The target is a MobA/VirD2-like nuclease domain-containing protein from Alistipes.

Target sequence: MIGKLSKSESLRTVIEYVLKNDHSRLIACEGILVGDYHNEEWLEQMISDFEDQTLLHDPVAKAAGHISLSFHPNDAPQMTDFRMVKIAREYMQCMGIDNTQYVIVRHTNTAHPHLHIVYNRICNDGKLIPDRNERFRNVRFCKALSFKYGLTLGERQK

Starting nanobody, numbered sequentially along the chain: QVQLQESGGGLVQAGGSLRLSCAASGGTSRLKRMAWFRQAPGKAREFAAGISIGDGRTDYEDSVKGRFTISRDNAKNTMYLQMNSLKPEDTAVYYCAARTLFLVAGLRNAEFYDYWGKGTQVTVSS

This is the structural model for those sequences.
Amino acid sequence: MIGKLSKSESLRTVIEYVLKNDHSRLIACEGILVGDYHNEEWLEQMISDFEDQTLLHDPVAKAAGHISLSFHPNDAPQMTDFRMVKIAREYMQCMGIDNTQYVIVRHTNTAHPHLHIVYNRICNDGKLIPDRNERFRNVRFCKALSFKYGLTLGERQK
Amino acid sequence: QVQLQESGGGLVQAGGSLRLSCAASGGTSRLKRMAWFRQAPGKAREFAAGISIGDGRTDYEDSVKGRFTISRDNAKNTMYLQMNSLKPEDTAVYYCAARTLFLVAGLRNAEFYDYWGKGTQVTVSS
């Protein structure tokens, strides 16, 4: 399992990138309104709900957190939506991403099973999620979770 | 943050009825689903019934369908389980569970419920 992290000024831009396409499927979310996923109104409601939560904190340059978790093709048979949500939630807990709004979205556009996490860096209580050493922590926890779940590491097979 | 308190358990004759209650408090505005799980002696905890917050959609395990009715009073933040036509095999500890997580899969899986009551004993004598 390989994690890539980025942050953005715009929750709208990241949410639209992740969800407004023909190869995405929303598999979980927390702390937001969820309606009919095929109705354009729900996406705007989700974006508005994310943006409203940023108002609980003084302005932050990059309030949108974005994580891509990619898995080896050999792990594809075990990468159900259920397992992806379980791994993603445990990853977030390890990274200190808690008590906040997030969406977990599966993309089907590559041979590598992968998911995107978009989260609000402004928590439900108005606190900012820190990003100190997050790249180092990401590598450490991706390795640990790969071992825990018996996932294939990198491009090495068998 | 979310706290759950069950009540209404007890001893009842086969064919009888009980009504369980689960009062929810603390941070309840973000709840997405509440459910009843049950654990018979020497068995794993299993899903019995669930209700989605907002649209009120209900879900029942096959062995209780038609006999049990789940409902929720939004004003009181209280979930109910009306159990009719009780059988000895319904004897279990009944747990109230809740979650703030929305899922498209695994709606009956106990591991996705973050908040649990202490449970209430239901005993059905033959």

All structures and outcomes below are computational predictions, and none has been tested experimentally.

The replacement D114N, in CDR3, gives a poorer predicted binder than the starting sequence. Binder Asp114 forms a salt bridge with target Arg89 while lying near the like-charged target Glu30. A neutral amide would remove both the attraction and the repulsion, so the salt bridge may matter more here, although the variant cannot be placed reliably on the target. Asp114 is retained.

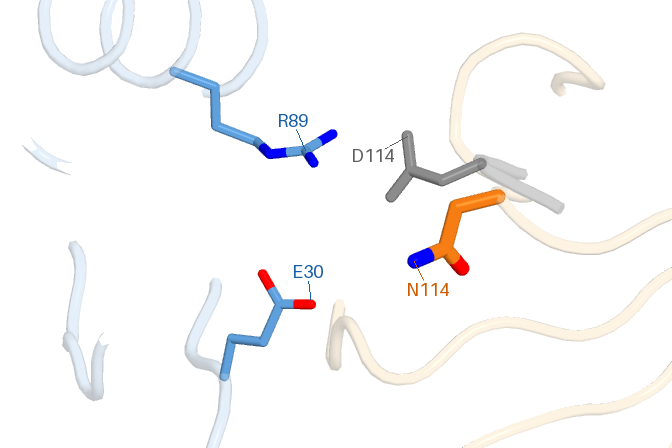
D114N beside target Glu30 and Arg89, with the old side chain in gray, the new one in orange and target residues in blue. In every panel, a dashed line is a polar contact in that particular model; the text counts only contacts that most of the models share.

With L101D+F102W+E111F, all in CDR3, the nanobody is expected to be a much weaker binder. In the parent sequence (the best design so far), Leu101 lies against target Glu30, Arg89 and Tyr102, Phe102 contacts target Cys29 and Val34, and Glu111 pairs with target Lys86. The variant has no dependable binding geometry. A carboxylate near target Glu30, a larger ring and a lost salt bridge could each contribute, and all three replacements are dropped.

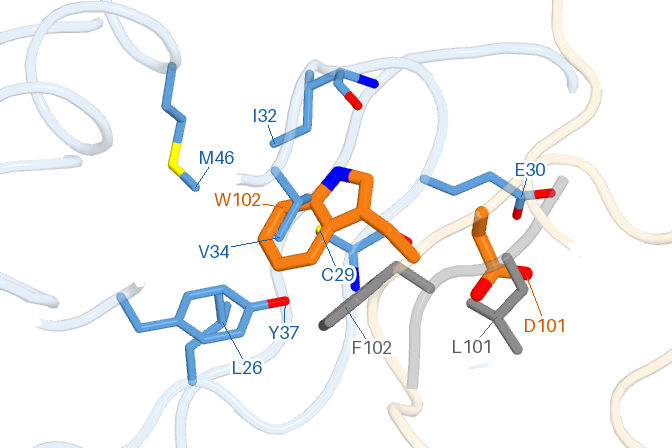
L101D and F102W, overlaid on the parent's pose, with target residues including Cys29, Glu30, Val34 and Tyr37.

S52V, in CDR2, underperforms in silico and is not kept. Binder Ser52 has no persistent contact with the target, and the placement of the variant is uncertain, so the contacts do not explain the result.

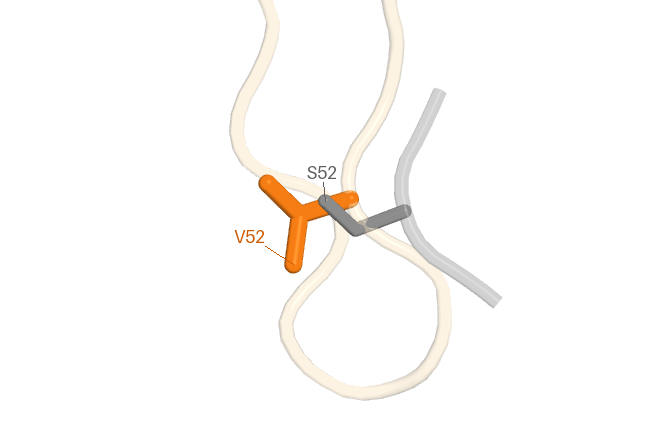
S52V, with no target residue close enough to be drawn.

The CDR3 replacement E111D leaves predicted binding essentially unchanged. Binder Glu111 both rests against target Lys86 and forms a salt bridge with it, whereas the shorter aspartate keeps only the salt bridge. The extra methylene and its packing therefore appear to add little. The parent sequence keeps Glu111.

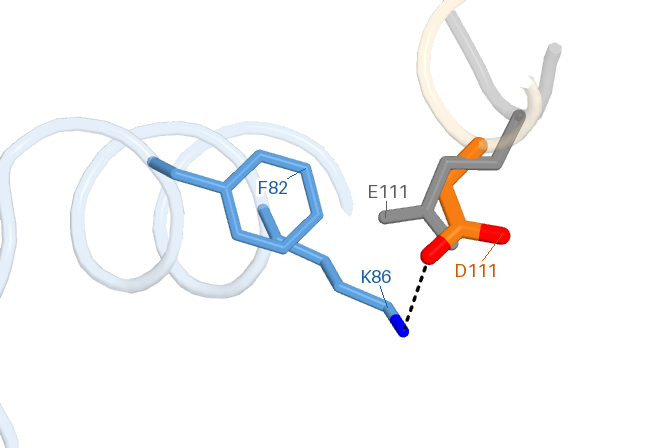
E111D with target Phe82 and Lys86.

The variant F102S+G106Q+F112P, again in CDR3, is a poorer predicted binder and is discarded. It removes the Phe102 ring from target Cys29 and Val34, and the Phe112 ring from target helix residues Phe82, Val85 and Lys86. Binder Gly106 only grazes target Phe82 in the parent. Lost packing or the backbone restriction of proline could be responsible, but the replacements are not separated and the modelled complex is unreliable.

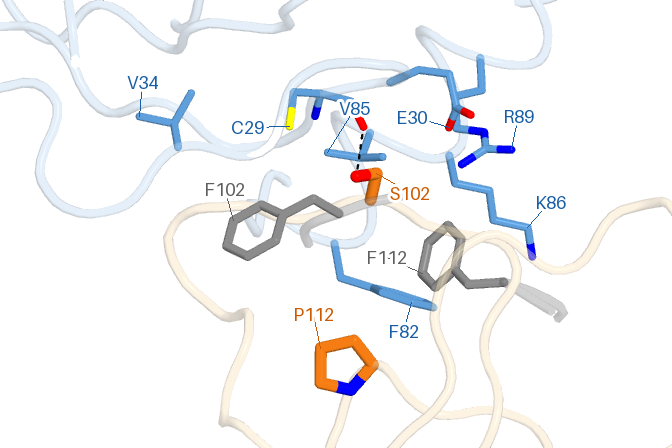
F102S and F112P with target residues including Cys29, Val34, Phe82, Val85 and Lys86.

R30V+K32N+N109A outperforms the parent sequence in silico. In CDR1, Arg30 had contacted target Asn124, whereas Val30 settles against the target loop at Gly31, Ile32 and Leu33. Binder Lys32 had only brushed this loop, but Asn32 hydrogen-bonds to the backbone of target Ile32 and Val34 and touches Leu33, as binder Ile53 now also does. In CDR3, Ala109 gives up the steady contact of Asn109 with target Phe82, and binder Phe112 loses target Val85. A closer fit to the loop plausibly explains the gain, though no single replacement can be credited. All three are carried forward.

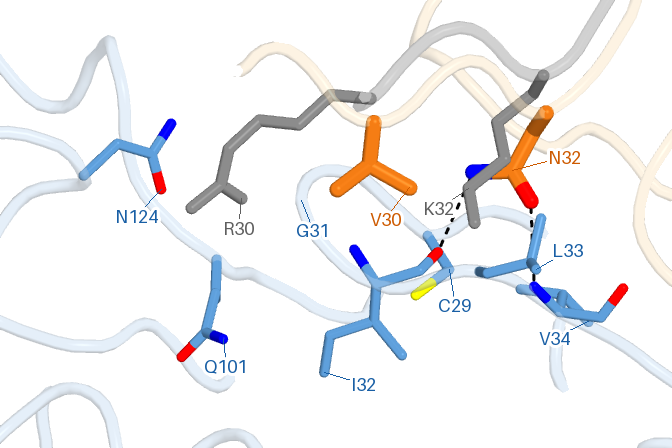
K32N and R30V with target residues including Gly31, Ile32, Leu33, Val34 and Asn124.

N32F, made in this new parent sequence, is expected to give a weaker binder. A phenyl ring cannot reproduce the amide's hydrogen bonds to the target backbone, and it makes only glancing contact with target Val34. Binder Val30 and Ile53 also lose target Leu33. Despite its hydrophobic side chains, the loop seems to prefer a compact polar partner at this point, and Asn32 stays.

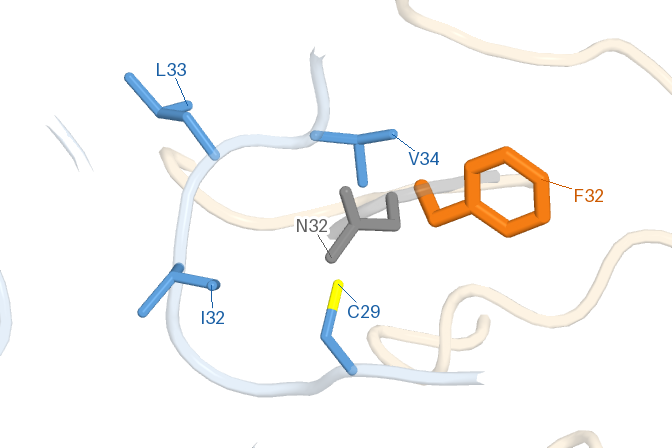
N32F with target Cys29, Ile32, Leu33 and Val34.

The neighbouring CDR1 replacement R33Y yields a better predicted binder. Neither the arginine nor the tyrosine touches the target consistently in these models, so the contacts offer no explanation. Tyr33 enters the parent sequence.

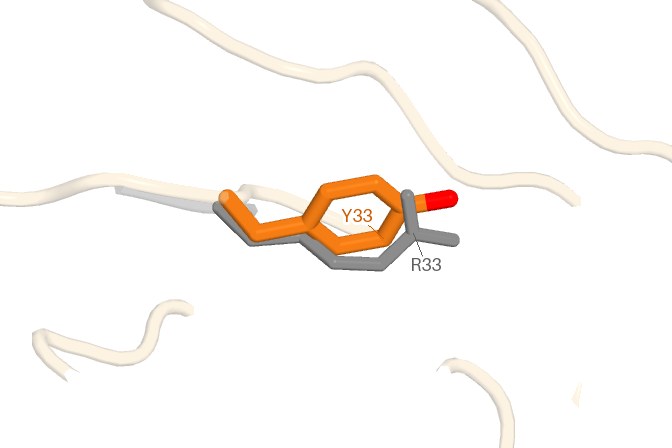
R33Y, with no target residue within drawing distance.

V104Y, in CDR3, underperforms by a wide margin in silico. Binder Val104 forms a backbone hydrogen bond with target strand residue Ile27 and sits against target Ile27 and Tyr37. Tyrosine preserves the hydrogen bond but trades the Tyr37 contact for target Leu26. Meanwhile, binder Phe102 loses target Tyr37, and binder Val30 loses target Ile32. The large ring may disturb the seating of both binder loops, and the valine is retained.

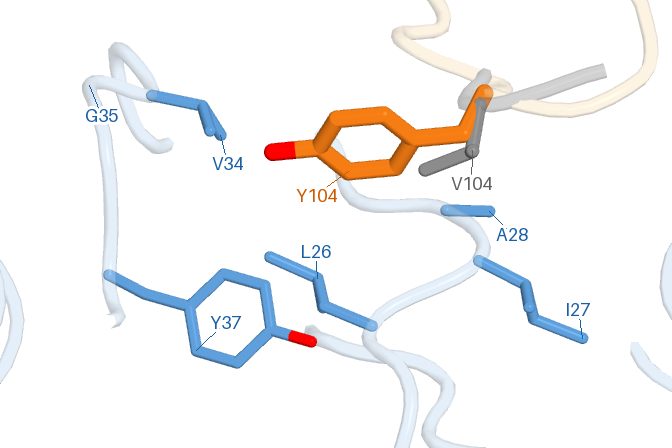
V104Y with target residues including Leu26, Ile27 and Tyr37.

The CDR1 variant L31F is a poorer predicted binder. Leucine and phenylalanine alike make only marginal contact with target Leu33. The differences lie in CDR3, where Phe102 gains target Ala28, but Val104 loses target Tyr37, Ala109 loses a contact with target Phe82 seen in the current parent, and Glu111 loses its salt bridge to target Lys86. This suggests an indirect effect of the bulkier side chain. Leu31 is kept.

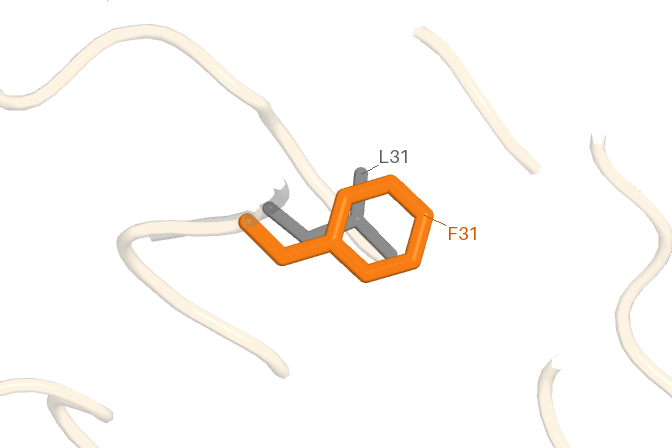
L31F, with no target residue near enough to appear.

With T100Y, in CDR3, the nanobody is expected to be a far weaker binder. Binder Thr100 lies against target Glu30 and hydrogen-bonds to it, while the variant adopts no well-defined position on the target. Tyrosine also carries a hydroxyl, but probably too far from the backbone, and on too large a side chain, to serve the same role. Thr100 remains.

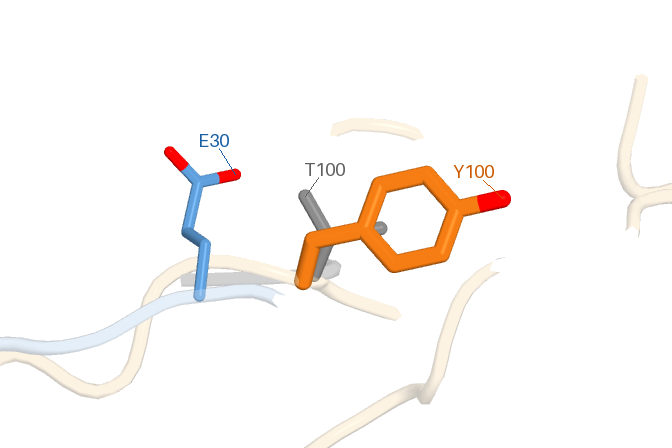
T100Y with target Glu30.

V30Y, in CDR1, underperforms the parent sequence in silico and is set aside. The tyrosine contacts the same target residues as the valine, namely Gly31, Ile32 and Leu33, and binder Asp55 loses its contact with target Gly35. The added bulk thus reaches no new partner and may shift CDR2 away from the target loop.

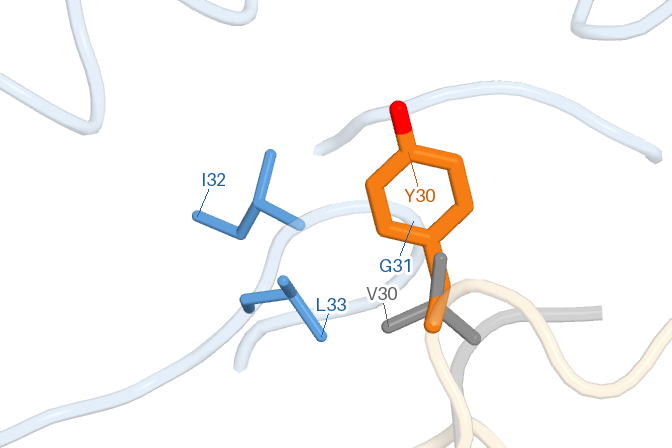
V30Y with target Gly31, Ile32 and Leu33.

D55F+F102Y gives a much poorer predicted binder. In the parent sequence, CDR2 Asp55 touches target Gly35, while CDR3 Phe102 pairs its backbone with target Cys29 and lies against target Cys29, Val34 and Tyr37. Both replacements add bulk and may crowd this region, but the variant's placement is too uncertain to show this, and their effects cannot be separated. Neither is adopted.

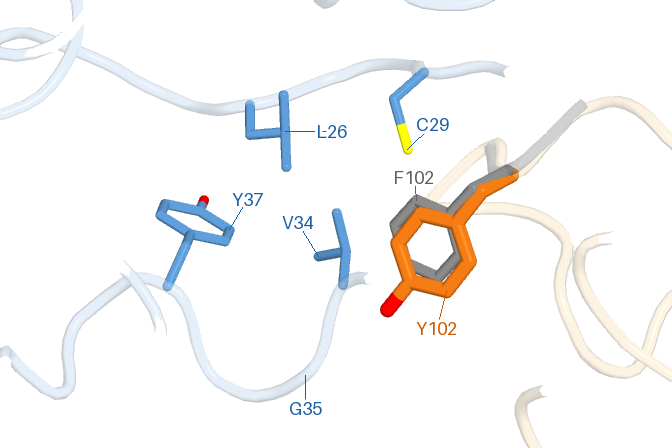
F102Y with target Leu26, Cys29, Val34, Gly35 and Tyr37.

The variant S52V+R99M is expected to be a stronger binder and becomes the parent sequence. Binder position 52 just reaches target Val34 as either residue, and CDR3 position 99 has no lasting target contact before or after. Contacts with target Tyr37, and that of binder Ala109 with target Phe82, are actually lost, so the interface does not account for the gain. S52V alone was unfavorable earlier, which might point to Met99, but the surrounding sequence has since changed and the credit cannot be assigned.

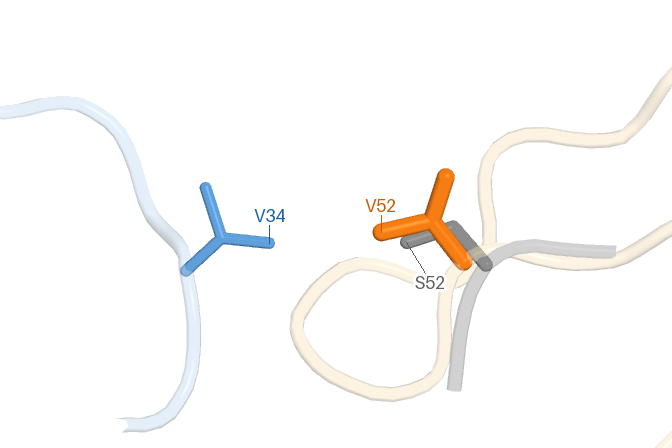
S52V with target Val34.

G54Q, in CDR2, markedly underperforms in silico. Binder Gly54 only skims target Leu33 and Val34, whereas glutamine rests on Val34 and hydrogen-bonds to its backbone. Binder Leu101 and Glu111 also gain interactions. However, binder Asn32 loses its own hydrogen bond to target Val34 and its contact with target Leu33, and binder Val30 loses target Ile32. The glutamine appears to compete with CDR1 for the loop, displacing interactions worth more than those it adds. Gly54 is retained.

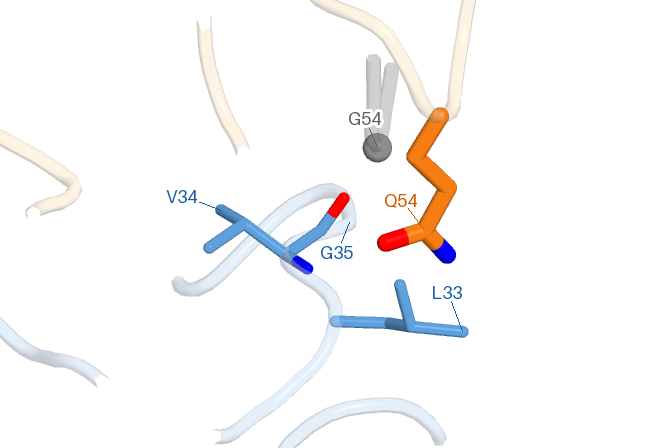
G54Q with target Leu33, Val34 and Gly35.

F102G, in CDR3, produces a better predicted binder and is carried forward. The ring's contacts with target Cys29 and Val34 disappear, but the backbone hydrogen bond to Cys29 survives. Binder Tyr33 now reaches target Val34, binder Leu101 meets target Tyr102 and binder Ala109 meets target Phe82, although binder Ile53 loses target Leu33. Removing the ring may let neighbouring residues settle closer. The earlier tryptophan, serine and tyrosine at this position all came with other replacements, so they do not establish a size preference.

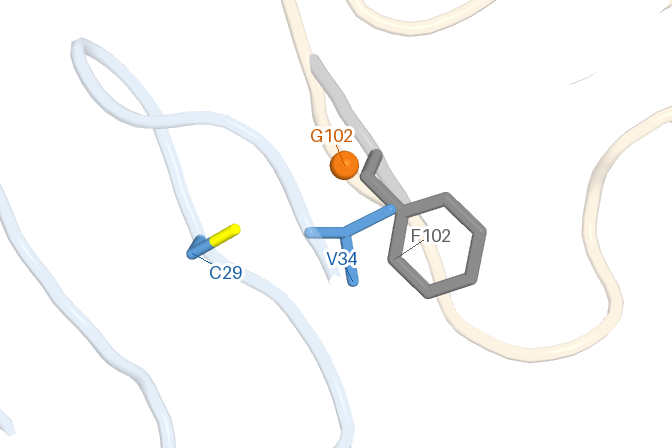
F102G with target Cys29 and Val34.

The best design overall carries R30V+K32N+R33Y+S52V+R99M+F102G+N109A. It is a far better predicted binder than the starting nanobody, and its interface is modelled with confidence.

Final sequence: QVQLQESGGGLVQAGGSLRLSCAASGGTSVLNYMAWFRQAPGKAREFAAGIVIGDGRTDYEDSVKGRFTISRDNAKNTMYLQMNSLKPEDTAVYYCAAMTLGLVAGLRAAEFYDYWGKGTQVTVSS

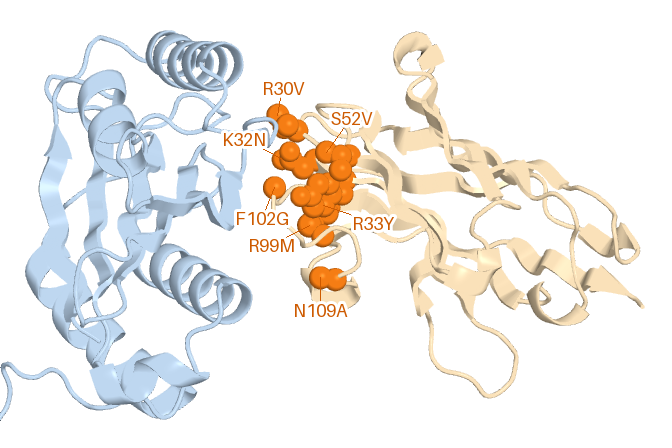
The whole final complex, with the target in pale blue, the binder in pale orange and side chains that differ from the start as orange spheres.

The predictions favor a binder whose CDR3 backbone pairs with the target strand, position 102 with Cys29 and position 104 with Ile27. Glycine is preferred to phenylalanine at 102, and valine to tyrosine at 104. Beside them, binder Thr100 offers a short hydroxyl side chain to target Glu30, and binder Leu101 lies among target Ala28, Glu30, Arg89 and Tyr102. Hydrophobic binder residues Leu103, Ala109 and Phe112 cover the target helix around Phe82, and either acidic residue at 111 can pair with target Lys86. Aspartate is favored over asparagine at 114 in the starting sequence, although its salt bridge is absent from the final model.

At the target loop from Gly31 to Val34, the models favor a compact hydrophobic residue at binder position 30, a short amide that bonds to the target backbone at 32, and tyrosine at 33. They disfavor the aromatic replacements tried at binder positions 30, 31, 32, 100 and 104, as well as glutamine at 54, whose new contacts come at the expense of those made by CDR1.